# Designing a nanobody against an Arabidopsis RNA cyclase-like protein

The target is the probable RNA 3'-terminal phosphate cyclase-like protein of Arabidopsis thaliana.

Target sequence: MVMMKKMKGSQSFRQRLLLSTLSSTPISIDEIRADETIPGLRPHEVNLLRLLEIVTDDAVVDINETGTRLKYKPGTIVGGKNLVHSCSLSRSIGYYLEPLLLLGLFGKKPLSIRLKGITNDPRDASVDTFRSTTLNIIKRFGVPAEDLELKIEARGVAPNGGGEVLLTVPNIKTLSAVHWVEEGMVKKIRGTTFSTRVTSDFEHSMRFAARGIFNNLLPDVHIFQDHRAGAQAGKSPGYGISLAAETTTGCFISADTTVSCERPDETGELDVEKKERSPAEDTGVEVASWLLQEIEKGGVVDSTHQGLLFLLCALSEQDVSKVRVGTLSPYAVETLRNIKEFLGVKFAIKPDPLTGTVILKCTGSGLINLSRKLS

Starting nanobody, numbered sequentially along the chain: EVQLVESGGGLVQPGRSLTLSCAASGFTFSSYAYGWYRQAPGKQRELVAAIAGGSTIYADSVKGRFTISRDNAKNSIYLQMNSLRPEDTALYYCARGRKYFVTYFDYWGQGTQVTVSS

In silico complex, binder last:
């Protein structure tokens, strides 16, 4: 019975580990960047494996000396309180939050974990987007709202981070199937600007520019400032803006970005490319415009949340879920492949050319949290 | 080239019904939201009803009496007006707006007159 699923390459590393763990499927991955100048696993990928060792019992991780081969035997998801993990600075905390949210739902105990690192970076969804949008998507699948929470204790941006969040995730028995096809109409826009180790005037400029776009579209727009000082400001200067639209049917659509001078690349080396400072006004316009583009694509989630939506549908009870999304992103398509590979769940995909959206349907795998037992 | 053409207005007695139609052409119908506005003599134009996707909004003065709908195959928007009152007398406009937003419209039809009197 202990057959390892054999795979190659570096693609989908985060999802392969997530699905391996949720399905109790051992995996063997070969040829991880084997022909690149710097071969093998990246610092954030190794760091994800360490996080899995913190939140599970009896996981076995075997990495060869060059990092080009991984054998992973998943452990039992335990969760627990008073956990702390320092995330690699080569990616943001958001890289780790995505799998951790799903793993925490299927743990023996509720999860309470403190994550340290970069809270805001354009390469991953920001902690603001997780709080405003991602958690609300998860709650739609029957997860108790009051026990699913993300608190931003300190902010940190590239290159040196210094941010910190506290994540709490309830353990559940099953996820509910959903019928979620109506986008509704945008009724309000909420946002957060932040600044660390720079003048808070950048936040005012971003907020003013974004409001200038939205005031012509709807009256209910509020963008809050979150200037951080001292220990809560992290170790690097930066600023950014996160925006979310809420619809009349309870959909959330989001966009965000962060401005900093330098970022670690995936190998941990700084990108030394000289960057001209972007005016904060341009940043506000950019994110507001991006939000409008995501809204206009249609669907019940933005393009960056399509993968999570499909994972939730596929993990849910053995009943039909039906969801509407806009044009499928490359990440969403890869997610559908991984779901089929690990869970055996196939999605029926039906384009709706009159609306420019796509309907997806599946019967969930019926994942049951057997470790939870006593509820 | 964008066209919104209203029809179906007329003179009716109080308590009767009318159906307004709006034919849209010159653009991709599904890319927009639609609404009906009305303007009574001496008053500002006011939103009557709006539709985006499957969602609708109604002015308080017409809730329960008016129904907005659309037919994507015919590129048309409708306003079913029941239990008409003299205060519903107005020039009724079909309008087009940004998809999923119903508060600000960028194109308007010519209007069709509805007169409710004994």
């Amino acid at each position: 019975m202990v057959m390892m699923k054999k795979m190659k390459g570096s693609q989908s590393f985060r999802q392969r580990l997530l699905l391996s763990t949720l399905s109790s499927t051992p995996i063997s991955i070969d040829e991880i960047r084997a022909d690149e100048t710097i071969p093998g696993l990246r610092p954030h990928e190794v760091n994800l494996l360490r996080l899995l060792e913190i939140v599970t019992d009896d996981a076995v991780v075997d990495i060869n000396e060059t990092g080009t081969r991984l054998k992973y035997k998943p452990g039992t998801i335990v969760g627990g309180k008073n956990l702390v993990h320092s995330c690699s600075l080569s990616r943001s905390i958001g890289y780790y939050l995505e799998p951790l949210l799903l793993l925490g739902l299927f743990g023996k105990k509720p999860l309470s974990i403190r994550l340290k690192g970069i809270t805001n970076d354009p390469r991953d969804a920001s902690v603001d987007t997780f709080r405003s949008t991602t958690l609300n998507i998860i709650k739609r699948f029957g997860v108790p709202a009051e026990d699913l929470e993300l608190k931003i204790e300190a902010r940190g941006v590239a290159p040196n981070g210094g941010g910190e969040v506290l994540l709490t995730v309830p353990n559940i028995k099953t996820l509910s199937a959903v019928h979620w096809v109506e986008e509704g109409m945008v009724k309000k826009i909420r946002g957060t600007t932040f600044s660390t180790r720079v003048t808070s005037d950048f936040e005012h400029s971003m907020r003013f520019a974004a409001r200038g776009i939205f005031n012509n579209l709807l009256p209910d727009v509020h963008i809050f400032q979150d200037h951080r000082a001292g220990a809560q400001a992290g170790k690097s200067p930066g600023y950014g803006i996160s925006l979310a639209a809420e619809t009349t049917t309870g959909c959330f659509i989001s966009a965000d970005t962060t401005v900093s001078c330098e970022r670690p690349d995936e190998t941990g080396e700084l990108d030394v490319e000289k960057k001209e400072r972007s005016p904060a006004e341009d940043t506000g316009v950019e994110v507001a415009s991006w939000l409008l583009q995501e809204i206009e694509k249609g669907g019940v989630v933005d393009s960056t949340h399509q993968g999570l939506l499909f994972l939730l549908c596929a993990l849910s009870e053995q009943d039909v879920s039906k969801v509407r999304v806009g044009t499928l992103s490359p990440y969403a398509v890869e997610t559908l492949r991984n779901i089929k590979e690990f869970l055996g769940v196939k999605f029926a995909i039906k384009p709706d050319p009159l609306t420019g959206t796509v309907i997806l349907k599946c019967t969930g795998s019926g994942l049951i949290n057997l470790s939870r037992k006593l509820s | 080239e964008v066209q919104l053409v209203e029809s179906g207005g007329g003179l009716v007695q109080p308590g009767r019904s009318l159906t307004l139609s709006c034919a849209a052409s010159g653009f991709t119908f599904s890319s927009y939201a639609y609404g009906w506005y009305r303007q009574a003599p001496g008053k500002q134009r006011e939103l009557v009803a709006a539709i985006a996707g499957g969602s609708t909004i109604y002015a308080d003065s017409v809730k329960g009496r008016f129904t907005i709908s659309r037919d994507n195959a015919k590129n048309s928007i409708y306003l079913q007006m029941n239990s008409l009152r003299p205060e519903d007398t107005a020039l009724y406009y079909c309008a087009r707006g940004r998809k999923y937003f119903v508060t600000y419209f960028d194109y308007w039809g010519q209007g069709t007159q509805v007169t409710v009197s004994s």

All structures and binding effects described here are computed predictions, not measurements.

## 1. What does S55Y do?

The binder's Ser55, in CDR2, rests against target Gly184 and Met185. With tyrosine there, predicted binding is reduced, so the starting design remains the reference, the best design so far. The variant has no reliable pose, perhaps because the ring is too bulky to sit beside this target loop.

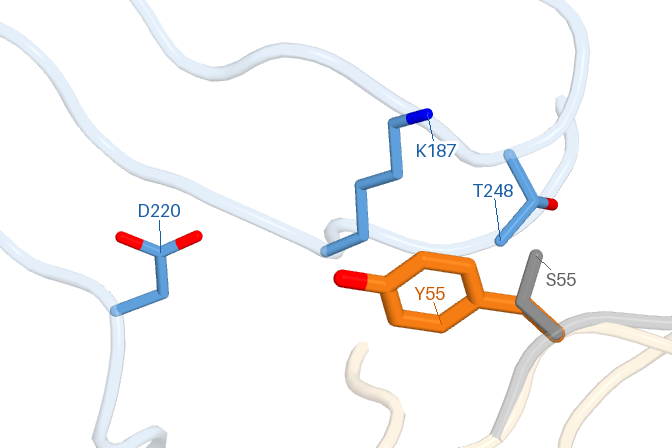
S55Y, with the old binder laid onto the new pose, shows the old side chain in gray, the new in orange, and target Lys187, Asp220 and Thr248 in blue. Here and below, any dashes link polar atoms that lie close in one sampled model; the text follows the consensus of the predictions, so the two can differ.

## 2. How does A52S+S55A fare?

In CDR2, Ala52 touches target Met185, and Ser55 touches Gly184 and Met185. The pair is expected to enhance affinity and enters the reference. Both new side chains are small and keep the same partners, so the contacts do not explain the gain.

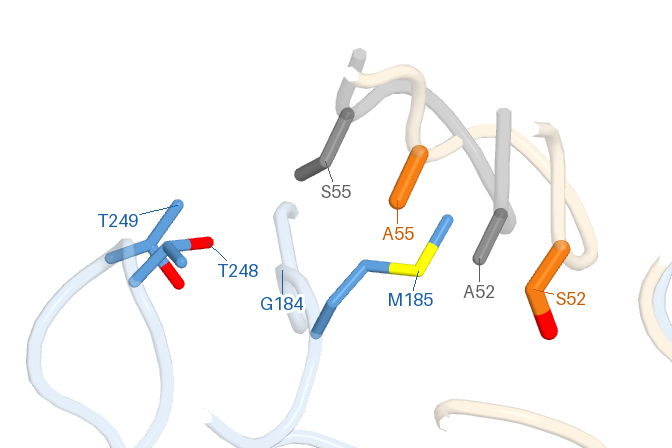
A52S+S55A is shown with target Gly184, Met185, Thr248 and Thr249.

## 3. What follows from A50L+I51M?

Ala50 and Ile51 of CDR2 only graze target Met185. Predicted binding is essentially unchanged, and the reference stands. Leu50 still grazes Met185, while Met51 has no lasting contact. Binder Arg70 and Asn72 gain hydrogen bonds to the backbone of target Leu354 and Pro353, respectively, but binder Ala55 and Ile57 lose their contacts around Met185. These shifts may cancel out.

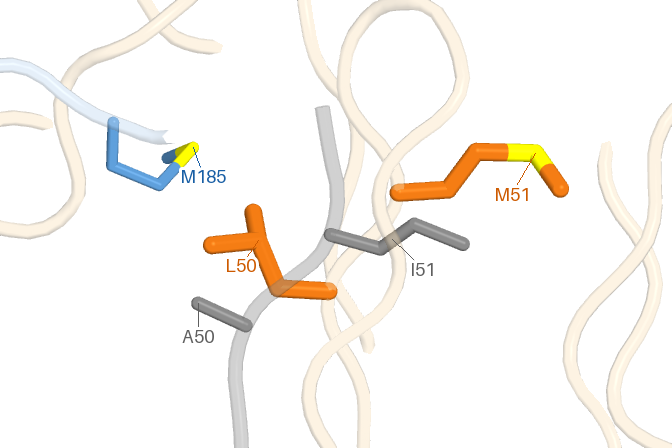
A50L+I51M is shown with target Met185.

## 4. What is the effect of R98L?

Arg98, in CDR3, lies against target Leu217 and Leu292. By the model, the leucine variant is far less likely to bind, and it is dropped. No dependable pose emerges. Although leucine would seem to suit these nonpolar neighbors, arginine's reach or charge probably matters: in the starting design it also forms a salt bridge with target Glu296.

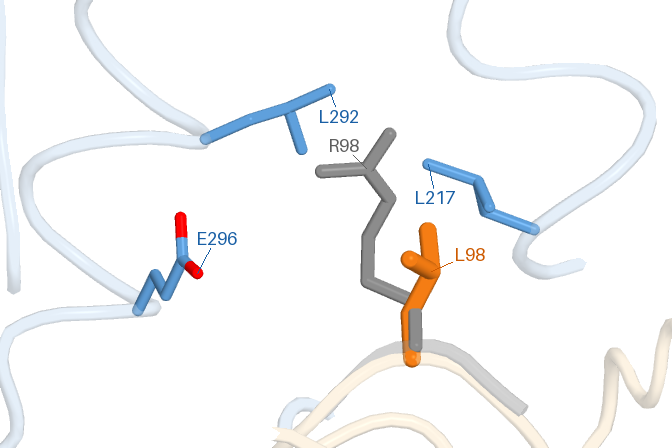
R98L appears with target Leu217, Leu292 and Glu296.

## 5. What happens with A33S+A55S?

Ala33 of CDR1 has no steady target contact, while Ala55 of CDR2 touches target Gly184 and Met185. Predicted binding is improved, making this the reference. The restored Ser55 keeps those contacts and hydrogen-bonds to the Gly184 backbone, and binder Tyr104 now reaches target Pro219. The new hydrogen bond plausibly helps, though Ser33, still without a partner, could contribute indirectly.

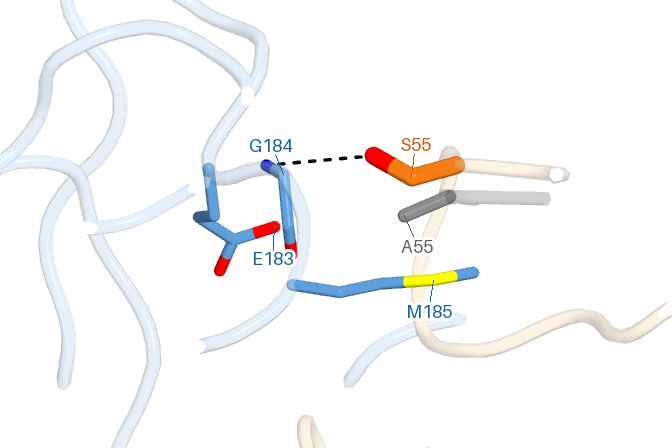
A55S appears with target Glu183, Gly184 and Met185.

## 6. How does S33A+G97D+T103R compare?

Ser33 in CDR1 and Gly97 in CDR3 make no lasting contact, while Thr103 in CDR3 meets target Leu218 and Pro219. The combination is expected to reduce affinity greatly and is set aside. The binder cannot be placed with confidence. Losing glycine may distort CDR3, or arginine may fit poorly beside Pro219, but neither change is tested alone.

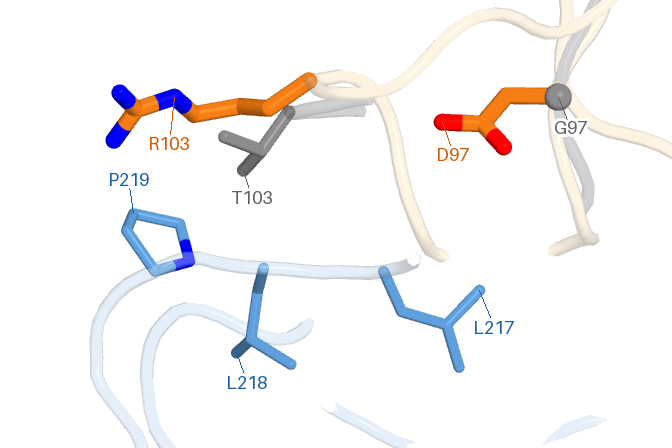
G97D+T103R is drawn with target Leu217, Leu218 and Pro219.

## 7. What does S30D+T56S+R98K+T103Y+Y104L do?

Ser30 in CDR1 brushes target Leu354, and Thr56 in CDR2 brushes Met185. In CDR3, Arg98 touches target Leu217 and Leu292 and pairs with Glu296, Thr103 meets Leu218 and Pro219, and Tyr104 spans Asn215 through Pro219. Predicted binding is sharply reduced, so the reference stays.

Lys98 keeps the salt bridge but loses both leucines, Leu104 reaches only Leu217, and Asp30 sits near the like charge of target Asp352. Ser56 still brushes Met185, Tyr103 adds Leu217, and other contacts come and go. Thinner nonpolar packing and charge repulsion may together outweigh the gains.

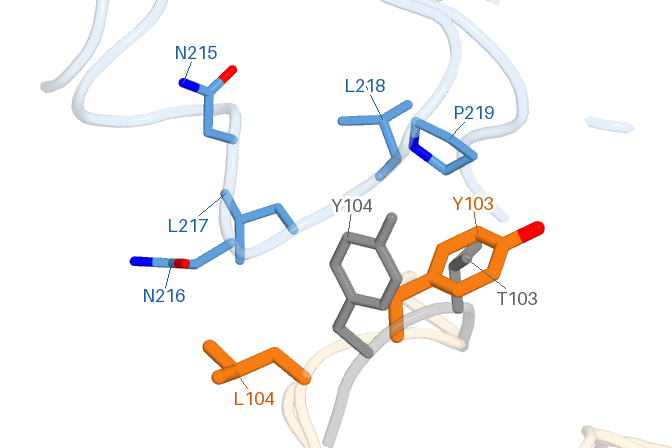
T103Y+Y104L is drawn with target Asn215 through Pro219.

## 8. What comes of K99N+Y100N+Y104L?

All three lie in CDR3. Lys99 hydrogen-bonds to the backbone of target Thr355, and Tyr104 covers Asn215 through Pro219. Tyr100 hydrogen-bonds to target Glu183, nestles against it and Ile295, Glu296 and Gly298, and pairs backbone to backbone with Val186.

The model makes this variant much less likely to bind, and it is discarded. It has no reliable pose. Removing two broad aromatic surfaces is a likely cause, though the share of each change is unknown.

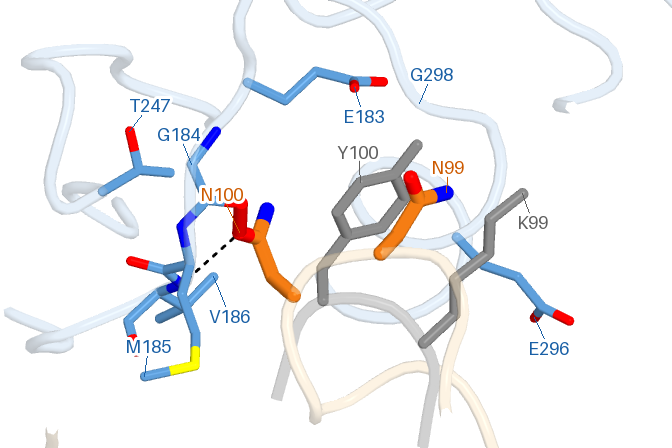
K99N+Y100N is shown with target residues including Glu183, Val186, Glu296 and Gly298.

## 9. How does S33A+T103D+Y104F+F105M+Y107V fare?

In CDR3, Thr103 touches target Leu218 and Pro219, and Tyr104 covers Asn215 through Pro219. Ser33 of CDR1 and Phe105 and Tyr107 of CDR3 have no steady partners on the target. Predicted binding is improved, and all five changes carry forward.

Asp103 and Phe104 keep their predecessors' contacts, suggesting that the ring at 104 can pack without its hydroxyl. The other three stay out of contact, and binder Ser55 loses target Met185. The contacts leave the gain unexplained.

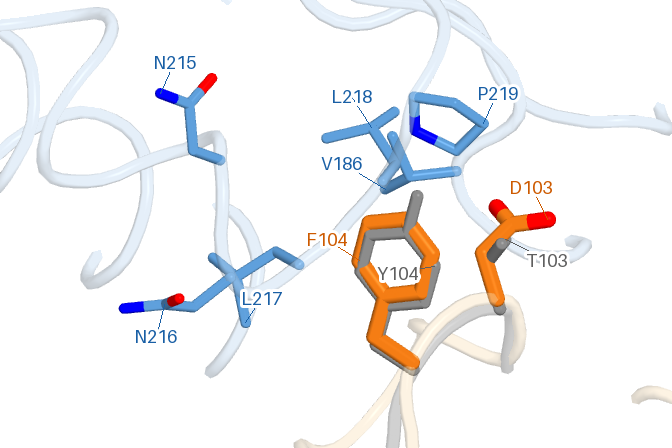
T103D+Y104F is shown with target Val186 and Asn215 through Pro219.

## 10. What is the effect of Y34M+F104Y?

Tyr34 in CDR1 has no lasting contact, while Phe104 in CDR3 lies along target Asn215 through Pro219. Expected affinity is about the same, and the reference is retained. Met34 gains no partner and Tyr104 covers the same stretch, which suggests that either ring serves.

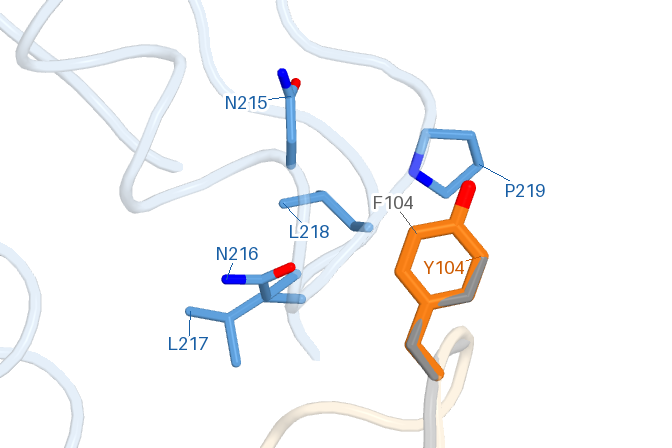
F104Y appears with target Asn215 through Pro219.

## 11. What happens with A50K+K99T+Y100F?

Ala50 in CDR2 now rests on target Met185. In CDR3, Lys99 bonds to the backbone of target Thr355, and Tyr100 holds its hydrogen bonds to Glu183 and Val186 and its packing around Ile295. Predicted binding is greatly reduced, and the changes are dropped.

No trustworthy pose results. Phenylalanine lacks the hydroxyl to bond with Glu183, but a charged lysine beside Met185 or the loss of Lys99 could also be responsible.

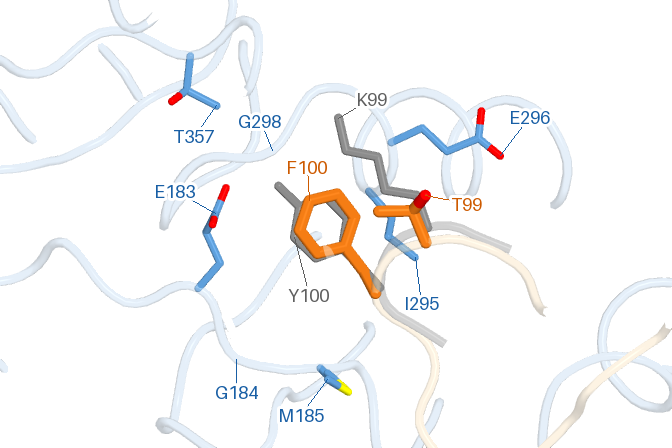
K99T+Y100F appears with target residues including Glu183, Ile295, Glu296 and Thr357.

## 12. What does Y100V do?

Tyr100 of CDR3 sits among target Glu183, Ile295, Glu296 and Gly298, with hydrogen bonds to Glu183 and the Val186 backbone. Valine is expected to reduce affinity severely, so the reference holds. This change alone leaves the binder without a dependable pose. A short, branched side chain probably cannot span both target segments, and it offers Glu183 no hydrogen bond.

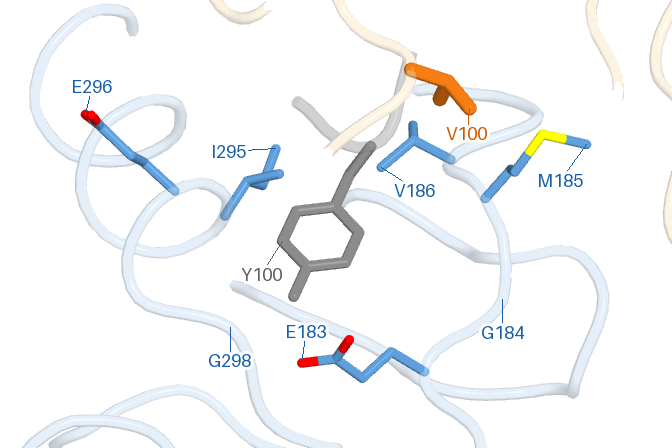
Y100V is drawn with target Glu183 through Val186, Ile295, Glu296 and Gly298.

## 13. How does Y34M+R96A+F104Y compare?

Tyr34 of CDR1 and Arg96 of CDR3 lack steady contacts, while Phe104 covers target Asn215 through Pro219. Predicted binding is roughly unchanged, and nothing carries forward. Met34 and Ala96 find no partners, and Tyr104 keeps the same ones. The backbone of binder Gly54 gains a hydrogen bond to target Glu183, with no evident net benefit.

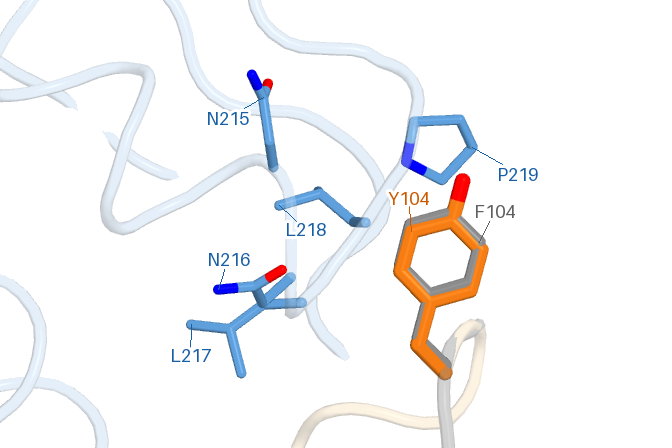
F104Y is drawn with target Asn215 through Pro219.

## 14. What follows from I57M+R96K+F104Y?

Ile57 in CDR2 touches target Met185. In CDR3, Arg96 has no steady contact and Phe104 covers target Asn215 through Pro219. By the model, this variant is slightly more likely to bind, and it becomes the reference.

Met57 reaches target Thr248 as well as Met185, Lys96 stays out of contact, and Tyr104 covers the same stretch. Binder Gly54 and Ser55 gain hydrogen bonds to target Glu183, and Lys99 gains one to the Glu296 backbone. Methionine's reach and these bonds may help, but no single change can take the credit.

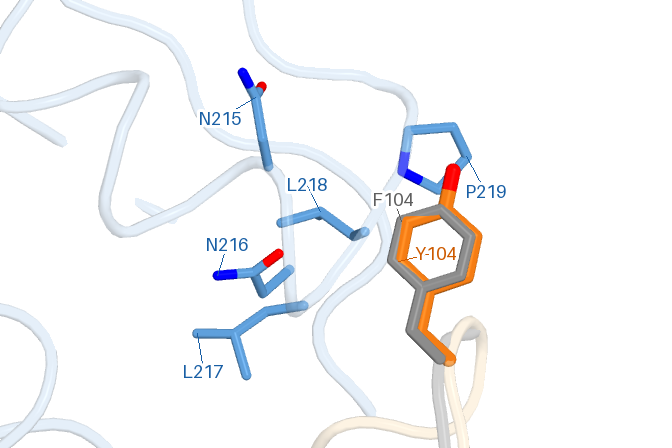
F104Y is shown beside target Asn215 through Pro219.

## What does this target want from a binder?

The best design comes from trial 14. It differs from the start by A52S+I57M+R96K+T103D+F105M+Y107V, and its predicted binding is greatly improved overall, with a confidently modelled interface.

Final sequence: EVQLVESGGGLVQPGRSLTLSCAASGFTFSSYAYGWYRQAPGKQRELVAAISGGSTMYADSVKGRFTISRDNAKNSIYLQMNSLRPEDTALYYCAKGRKYFVDYMDVWGQGTQVTVSS

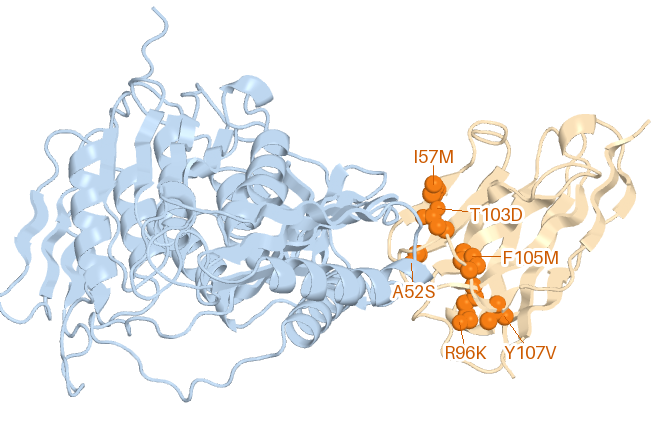
The final complex shows the target in pale blue and the binder in pale orange, with side chains that differ from the start as orange spheres.

The predictions favor an interface carried by the binder's CDR3. Arg98 lays a long side chain against target Leu217 and Leu292, and Tyr100 links Glu183 with the region around Ile295. Phe101, never varied, meets the nonpolar target residues Val186, Leu217, Leu218, Leu292 and Ile295. Position 104 suits tyrosine or phenylalanine along target Asn215 through Pro219, and position 103 accepts a compact threonine or aspartate. In CDR2, the favored designs have small residues at 52 and 55 beside the target's Glu183 to Met185 loop, and a nonpolar one at 57.

The clearest changes to avoid, each predicted to weaken binding on its own, are R98L, Y100V and, less severely, S55Y. Other replacements at 99 and 100, Lys98, Leu104, bulky residues at 103, and new charges at 30, 50 or 97 also merit caution, although they appear only in combination with other changes.